A minibinder series against Branchiostoma cofilin-like protein

The binder covers a mostly helical surface of the cofilin-like protein from Branchiostoma, where methionines, an isoleucine and serines lie among lysines and a histidine, next to the protein's N-terminal loop. It is a helical minibinder of 67 residues that faces the target with its first and third helices.

Target sequence: MASGIKVTDEVVTAYDEVKQKHKFKYVTFKVSNCDTKIIVEDKVKESTWEEFQASFPKDGARWSVYDFDYKNKEGQDRNKLILVKWCPDTIKIKAKMMHSSSSHALKKTCPGVVIQASDRDELNFDEVRDKILQTSQ

Starting binder sequence: ASKEELMEEFMVILSLFLQYLVEFEKAINSPEYKASSQARKDLFKEKEEGTPLFINYRKEFIKEMNQ

Backbone model:
């Protein structure tokens, strides 16, 4: 067993490609097959929210950094970088523990508005937007 | 992250680790695992994988709390 799960340099690069370079609409991360590190699973240039919502598997945990566009209550265009913590309730307890314990390091590396979800219904666009509106200035 | 946020995260992860240990205790007391030495060996191997994960997380938590 490795001594800890490490955030890889490729994760840092992918985050910057969303945040600073606007090269991708979202990027997705996962724990490596050997349970030793967080790696990049996918980088997606263009996506609707619904396509993103559907991208999460029912049998594994993931993180995603998504460039979220929305309109506020006044109808003004707003943008926030969100960090989605996807962790289905039905996966093994060890996998939930790996995901939860690694999220701390990932939040430091990939800052954004944190959205936690265990099923796709928790990623409904209006609900995510409303959460952002409640917690953002 | 604030110290309160770190503590809340720790409590969630501790709860998951305790659930992990409870399921181990239930498994070793099941008829299937009492009857099979191979099933017990496999279960102990799985337990060995989860304990270091929590211990390593706890080390990082303590380091962060001391910053």
């Amino acid at each position: 067993m490795a001594s800890g799960i490490k955030v890889t340099d490729e994760v840092v690069t992918a985050y910057d490609e969303v945040k600073q370079k606007h090269k991708f609409k979202y990027v997705t991360f996962k724990v490596s097959n050997c349970d030793t590190k967080i790696i990049v699973e996918d980088k997606v240039k263009e996506s609707t929210w619904e396509e993103f919502q559907a991208s999460f598997p029912k049998d594994g945990a993931r993180w995603s950094v998504y460039d979220f566009d929305y309109k506020n209550k006044e109808g003004q265009d707003r943008n926030k970088l969100i960090l989605v913590k996807w962790c289905p309730d039905t996966i093994k307890i060890k996998a939930k523990m790996m995901h939860s314990s690694s999220s701390h390091a990932l939040k430091k590396t990939c800052p954004g508005v944190v959205i936690q979800a265990s099923d796709r219904d928790e990623l409904n666009f209006d609900e995510v937007r409303d959460k952002i509106l409640q917690t953002s200035q | 992250a604030s110290k309160e946020e770190l503590m809340e995260e720790f409590m969630v992860i501790l709860s998951l680790f305790l659930q992990y240990l409870v399921e181990f205790e239930k498994a070793i007391n099941s008829p299937e695992y009492k009857a099979s030495s191979q099933a017990r060996k496999d279960l102990f191997k799985e337990k060995e994988e989860g304990t270091p994960l929590f211990i390593n997380y706890r080390k990082e938590f303590i380091k962060e709390m001391n910053q």

None of these binders has been made or assayed, so every structure and outcome is a prediction. Each candidate is built from and compared with the reference, meaning the best design so far. Substituted positions always belong to the binder.

1. The first candidate has L to T at position 16, in helix 1, where leucine rests against target K96 and M97. It comes out far behind in the prediction and has no reliable bound arrangement. Threonine is shorter, more polar and less suited to a helix, so it probably covers this patch poorly.

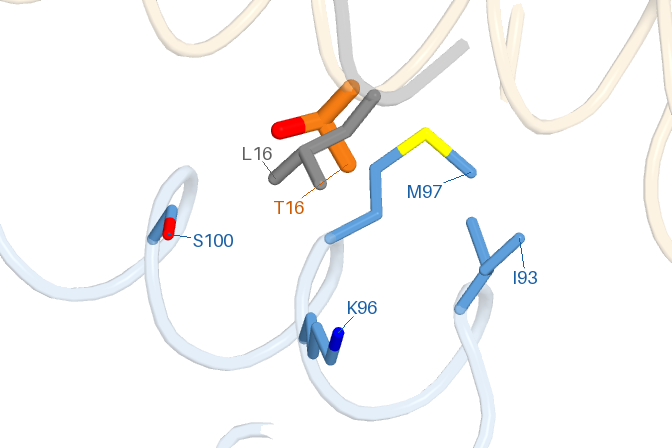
L to T at position 16 near target I93, K96, M97 and S100, with the old side chain gray, the new one orange and target residues blue. Here and below, any dashes link polar atoms that lie close in one sampled model; some don't hold up in repeat predictions, and the text doesn't count them.

2. This candidate combines F to L at position 17, L to Y at position 53 and Y to L at position 57. On the target, the original residues touch M97, both M97 and M98, and S101, respectively. The set is expected to reduce affinity greatly. The binder cannot be placed with confidence; its packing may be disrupted, but no single substitution can be blamed.

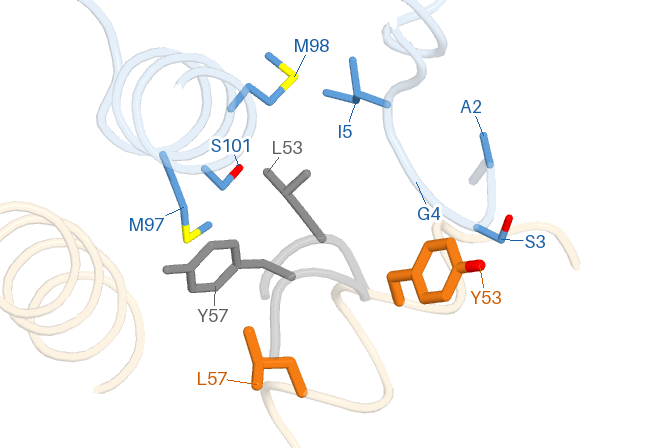
L to Y at position 53 and Y to L at position 57, near target M97, M98 and S101.

3. E to Y at position 9 replaces a helix 1 glutamate that hydrogen-bonds to target H104 and forms a salt bridge with target K107. The candidate falls behind in the prediction. Its placement is uncertain, but losing the negative charge opposite the lysine is a plausible cost.

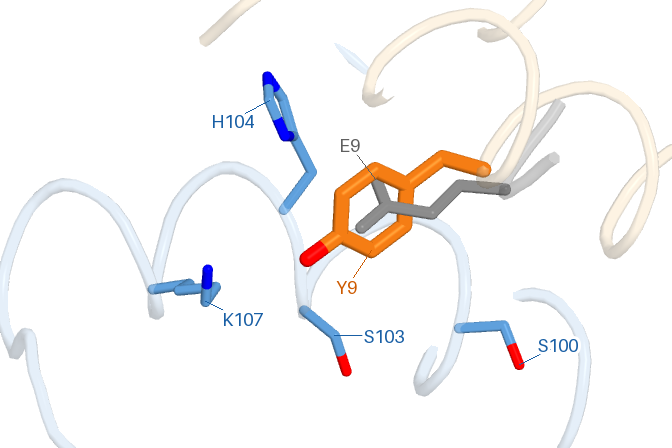
E to Y at position 9, near target H104 and K107.

4. I to M at position 13 alters a helix 1 residue lying against target S100 and S101. The substitution is expected to enhance affinity, and this candidate becomes the reference. Methionine touches target M97 and S101, suggesting that its flexible, unbranched chain reaches nonpolar surface that isoleucine misses.

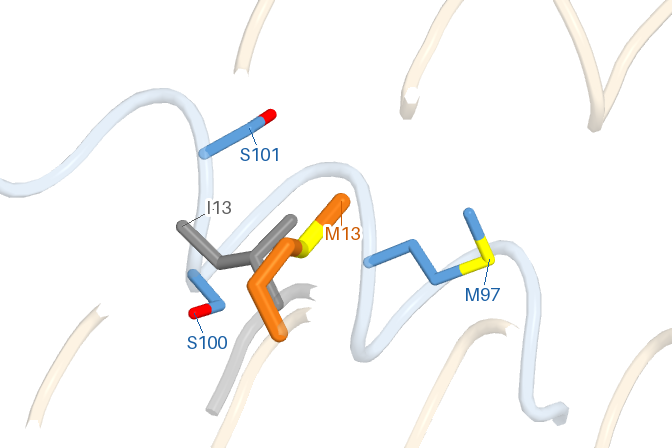
I to M at position 13, with target M97, S100 and S101.

5. Q to M at position 19 replaces a helix 1 glutamine that only grazes target I93. Predicted affinity is about the same, and the reference stays. Methionine makes fuller contact with that isoleucine, perhaps too peripherally to matter.

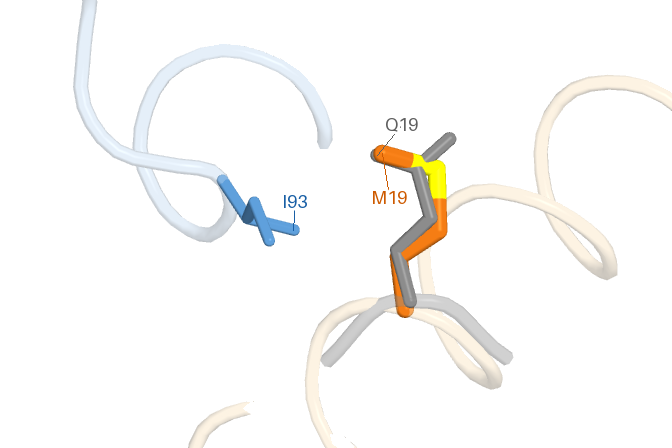
Q to M at position 19, beside target I93.

6. Next come F to I at position 17, Q to Y at position 19 and N to Y at position 56. The original residues respectively contact target M97, skim target I93 and meet target S3. The candidate lands far behind in the prediction, without a dependable pose. Losing the phenylalanine ring, as in candidate 2, is a possible cause, though either new tyrosine could contribute.

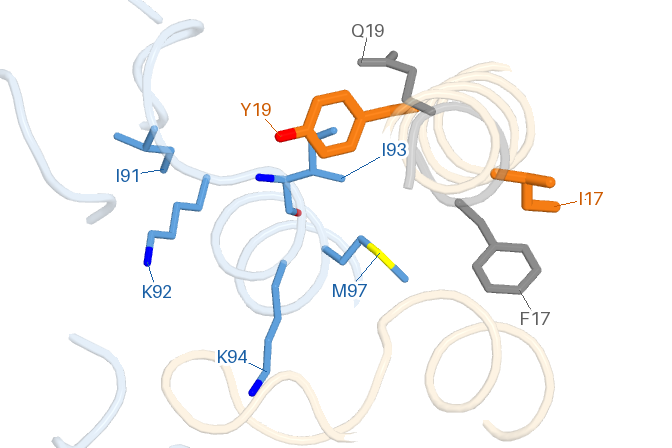
Q to Y at position 19 and F to I at position 17, near target I93, K94 and M97.

7. G to V at position 50 adds a side chain in helix 3, where glycine hardly reaches target M97. This is expected to enhance affinity greatly, and it is carried forward. Valine nestles against target K94 and M97, probably filling a gap, and may also steady the helix. The gain comes even though binder Y20 loses contact with target M97, and binder E23 with target I93.

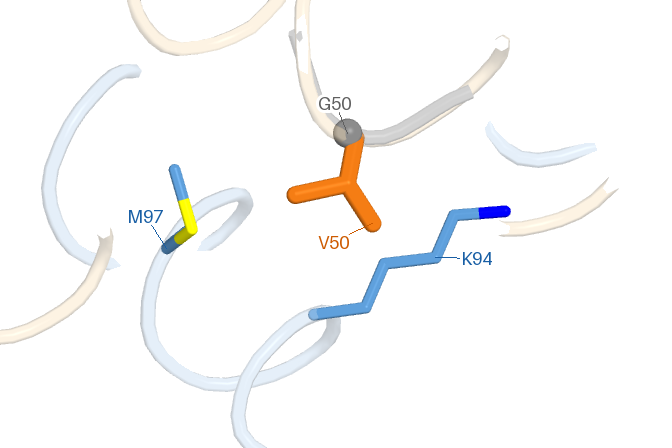
G to V at position 50, with target K94 and M97.

8. E to D at position 9 shortens the acidic side chain paired with target K107. The prediction is essentially level, so glutamate stays. Aspartate keeps the salt bridge, which suggests that charge matters more here than length.

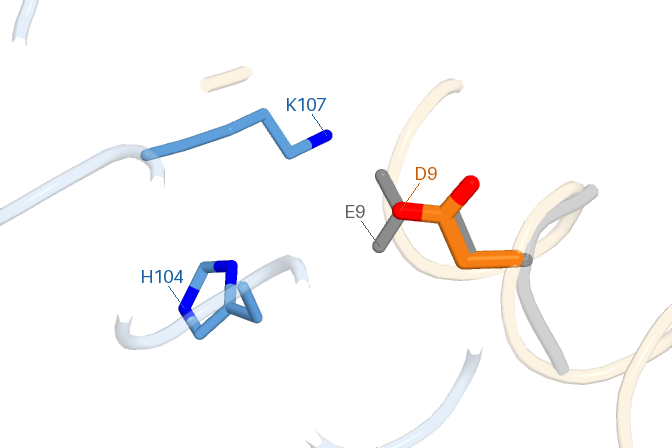
E to D at position 9, near target H104 and K107.

9. N to E at position 56 changes a helix 3 residue that leans on target S3 in the N-terminal loop. Expected affinity hardly moves, and the reference stands. Glutamate touches the same serine, apparently gaining nothing from its charge.

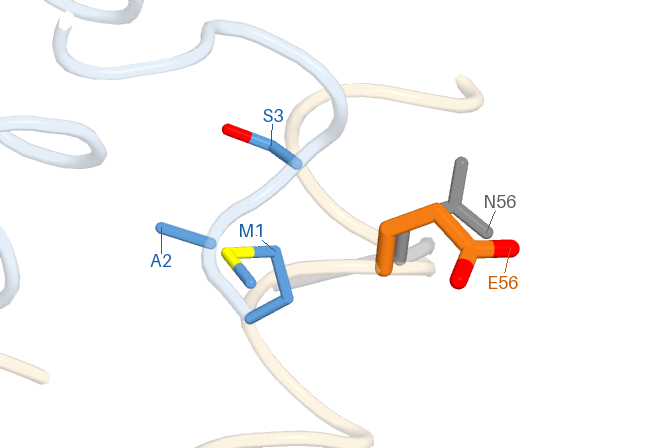
N to E at position 56, beside target M1, A2 and S3.

10. E to L at position 60 replaces a helix 3 glutamate that brushes target A2. The candidate roughly ties in the prediction and is not kept. Leucine settles against target H104, a reminder that a new contact need not bring a net benefit.

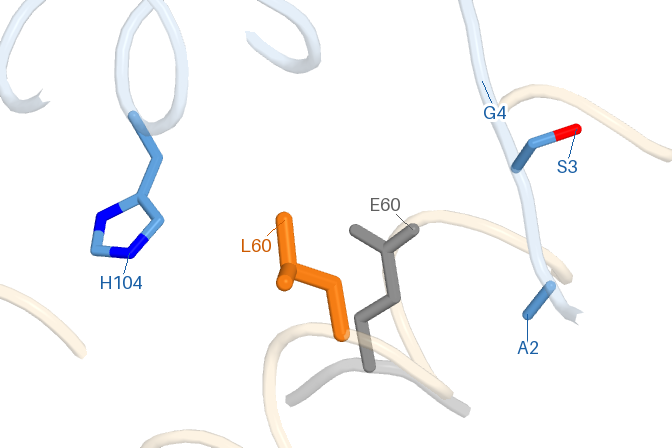
E to L at position 60, near target A2 and H104.

11. This candidate joins E to D at position 9, V to E at position 50 and N to H at position 56. The original target partners are K107, both K94 and M97, and S3, respectively. A large reduction in affinity is expected. Aspartate keeps the salt bridge and histidine gains a hydrogen bond to the backbone of target A2, but glutamate loses contact with target M97. Since aspartate alone is neutral, a charge in valine's nonpolar site is the likeliest cause, although histidine is not ruled out.

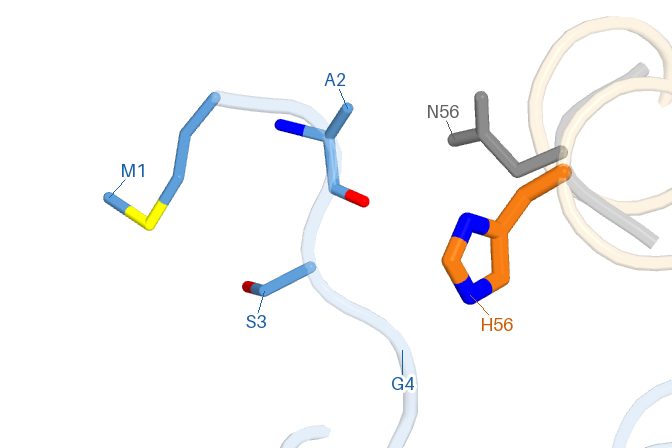
N to H at position 56, beside target M1, A2, S3 and G4.

12. Here A to Q at position 1 accompanies Y to V at position 33 and L to I at position 53. Of the old residues, only the leucine steadily touches the target, at M97 and M98. The candidate comes out ahead in the prediction, and all three substitutions enter the reference. Isoleucine keeps those contacts and adds target K94, the terminal glutamine hydrogen-bonds to target H104, and binder E60 now meets target M1. The valine, in helix 2, has no steady partner. The added contacts may help, but the credit cannot be divided.

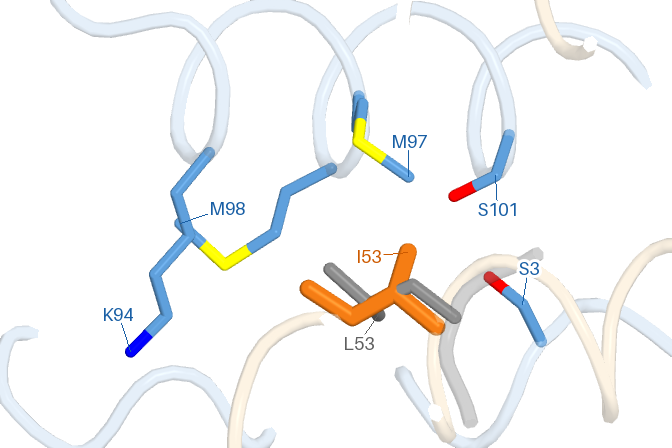
L to I at position 53, near target K94, M97 and M98.

13. E to L at position 60 returns, now replacing a glutamate that touches target M1. Predicted affinity is little changed, and the reference holds. Leucine meets target H104 while binder Q1 stops packing there, so one contact may simply replace another.

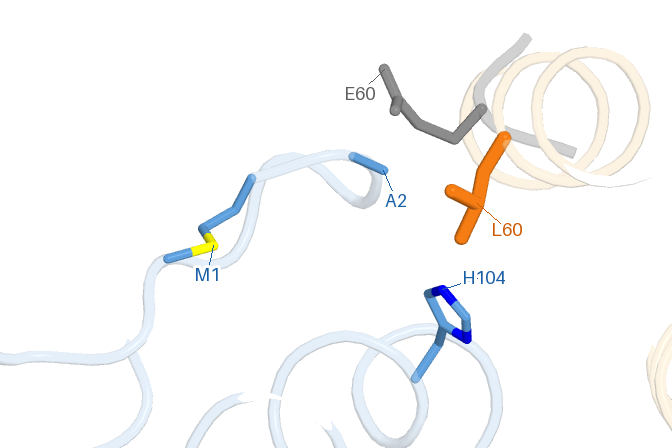
E to L at position 60, with target M1, A2 and H104.

14. M to G at position 13 comes with F to D at position 54 and E to D at position 60. The methionine spans target M97, S100 and S101, the phenylalanine grazes target M97, and the glutamate meets target M1. The prediction puts this candidate far behind, with no trustworthy pose. Removing two large nonpolar side chains could damage both the interface and the binder's fold.

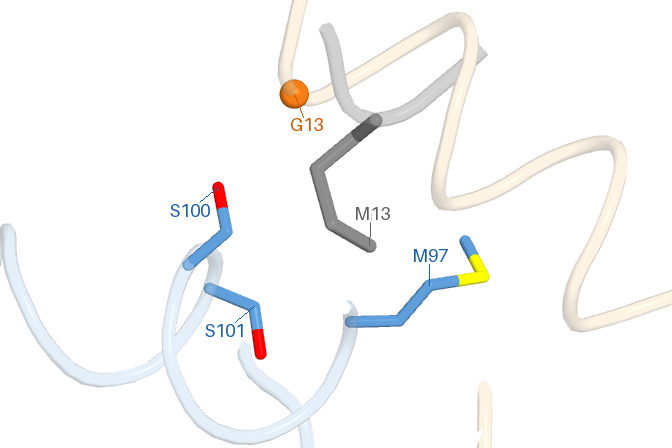
M to G at position 13, with target M97, S100 and S101.

15. E to D at position 46 shortens a helix 3 residue with no lasting target contact. The prediction is about even, and the substitution is set aside. Aspartate also lacks a steady partner, which probably explains the indifference.

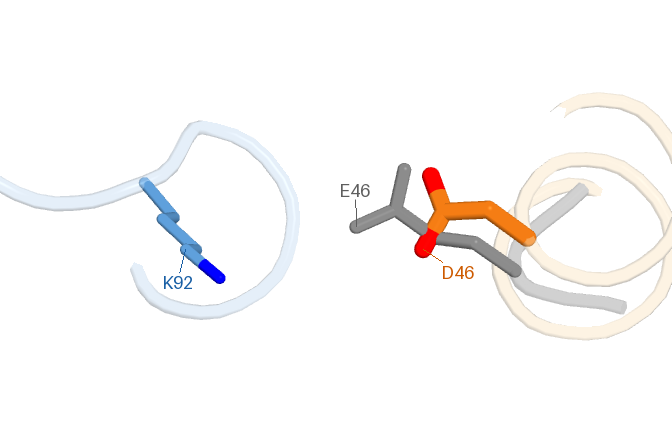
E to D at position 46, with target K92.

16. This candidate carries L to F at position 16, Y to N at position 57 and E to W at position 60. On the target, the old residues touch both K96 and M97, S101, and M1, respectively. Expected affinity is much the same, leaving the reference in place. Phenylalanine and asparagine keep their predecessors' partners, while tryptophan lies against target H104. Binder Q1 loses its hold on that histidine, and binder E64 its salt bridge to target K108, so gains and losses may cancel.

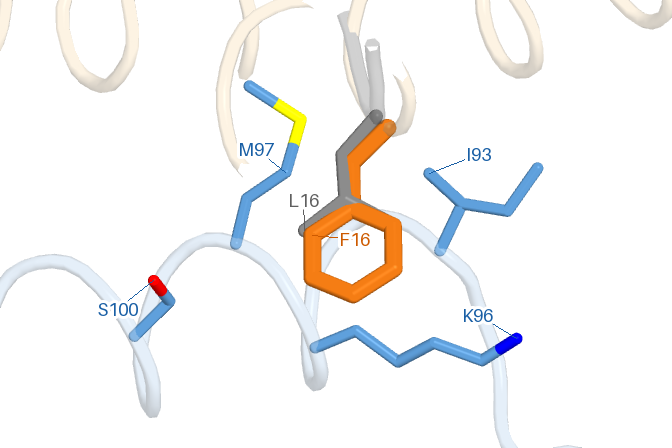
L to F at position 16, near target K96 and M97.

17. E to D at position 9, F to V at position 17 and E to L at position 60 change residues that contact target K107, M97 and M1, respectively. Together they are expected to reduce affinity sharply. The salt bridge survives and leucine again meets target H104, but valine scarcely reaches target M97. The other two substitutions are each neutral alone, so suspicion falls on the missing ring.

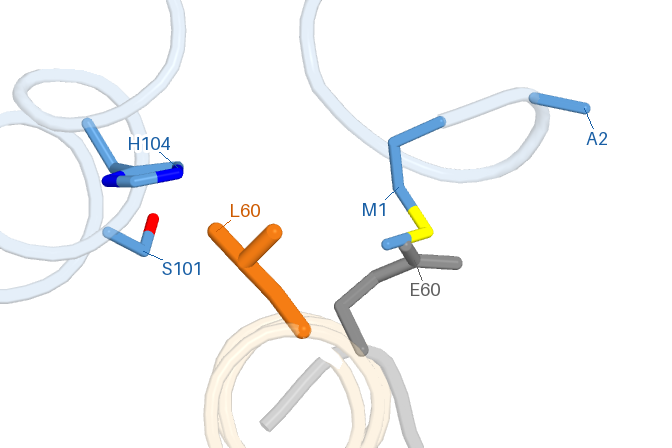
E to L at position 60, near target M1, A2, S101 and H104.

18. E to F at position 9 is combined with E to N at position 46 and E to D at position 64. Binder E9 pairs with target K107 and binder E64 with target K108, while binder E46 has no steady partner. The candidate comes out behind in the prediction. Aspartate keeps its lysine and hydrogen-bonds to target H104, whereas phenylalanine trades the salt bridge for contact with target S103 and H104, and binder Q1 no longer packs on that histidine. As in candidate 3, losing the acid at position 9 may be the cost, even though binder E5 now pairs with target K107.

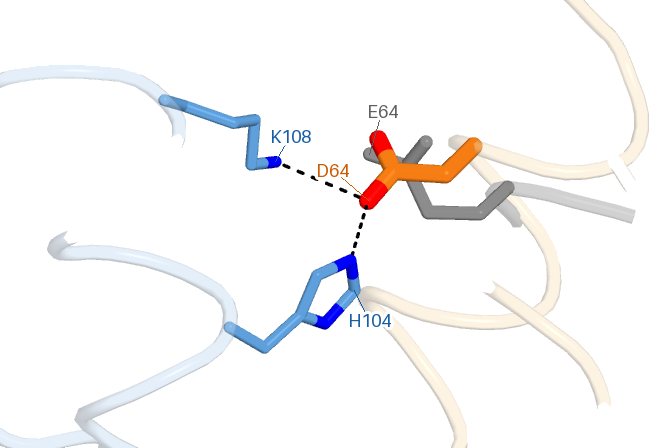
E to D at position 64, with target H104 and K108.

The best design overall is candidate 12, which comes out far ahead of the start in the prediction and has a confidently modelled interface. It differs from the start at binder Q1, M13, V33, V50 and I53.

Final binder sequence: QSKEELMEEFMVMLSLFLQYLVEFEKAINSPEVKASSQARKDLFKEKEEVTPIFINYRKEFIKEMNQ

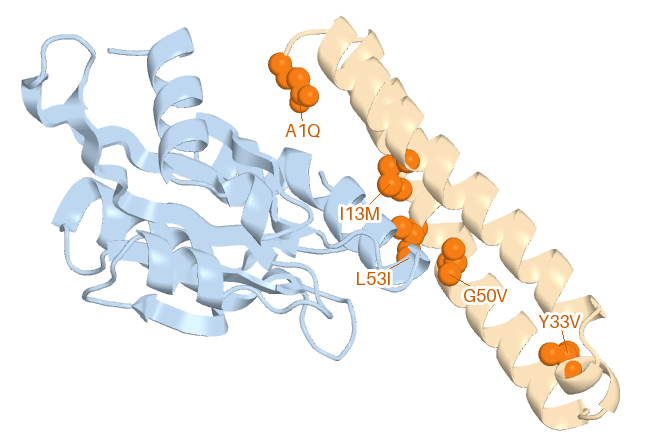
The final complex, with the target pale blue, the binder pale orange and side chains that differ from the start as orange spheres.

The predictions favor a binder that surrounds target M97 with nonpolar side chains: methionine at position 13, leucine at 16 (or possibly phenylalanine), phenylalanine at 17, valine at 50 and isoleucine or leucine at 53. Binder V50 and M13 have the clearest support, since each gives a predicted gain alone. Beside this cluster, an acid of either length is favored at position 9, facing target K107. Binder E49 and E64 pair with target K94 and K108, and binder Y20 and Y57 cover target I93 and S101, though their separate contributions are unknown.

Single substitutions at positions 19, 46, 56 and 60 make little predicted difference. The changes to avoid, some inferred only from combined substitutions, are an aromatic residue at position 9, smaller side chains at 13, 16 or 17, and glycine or a negative charge at 50.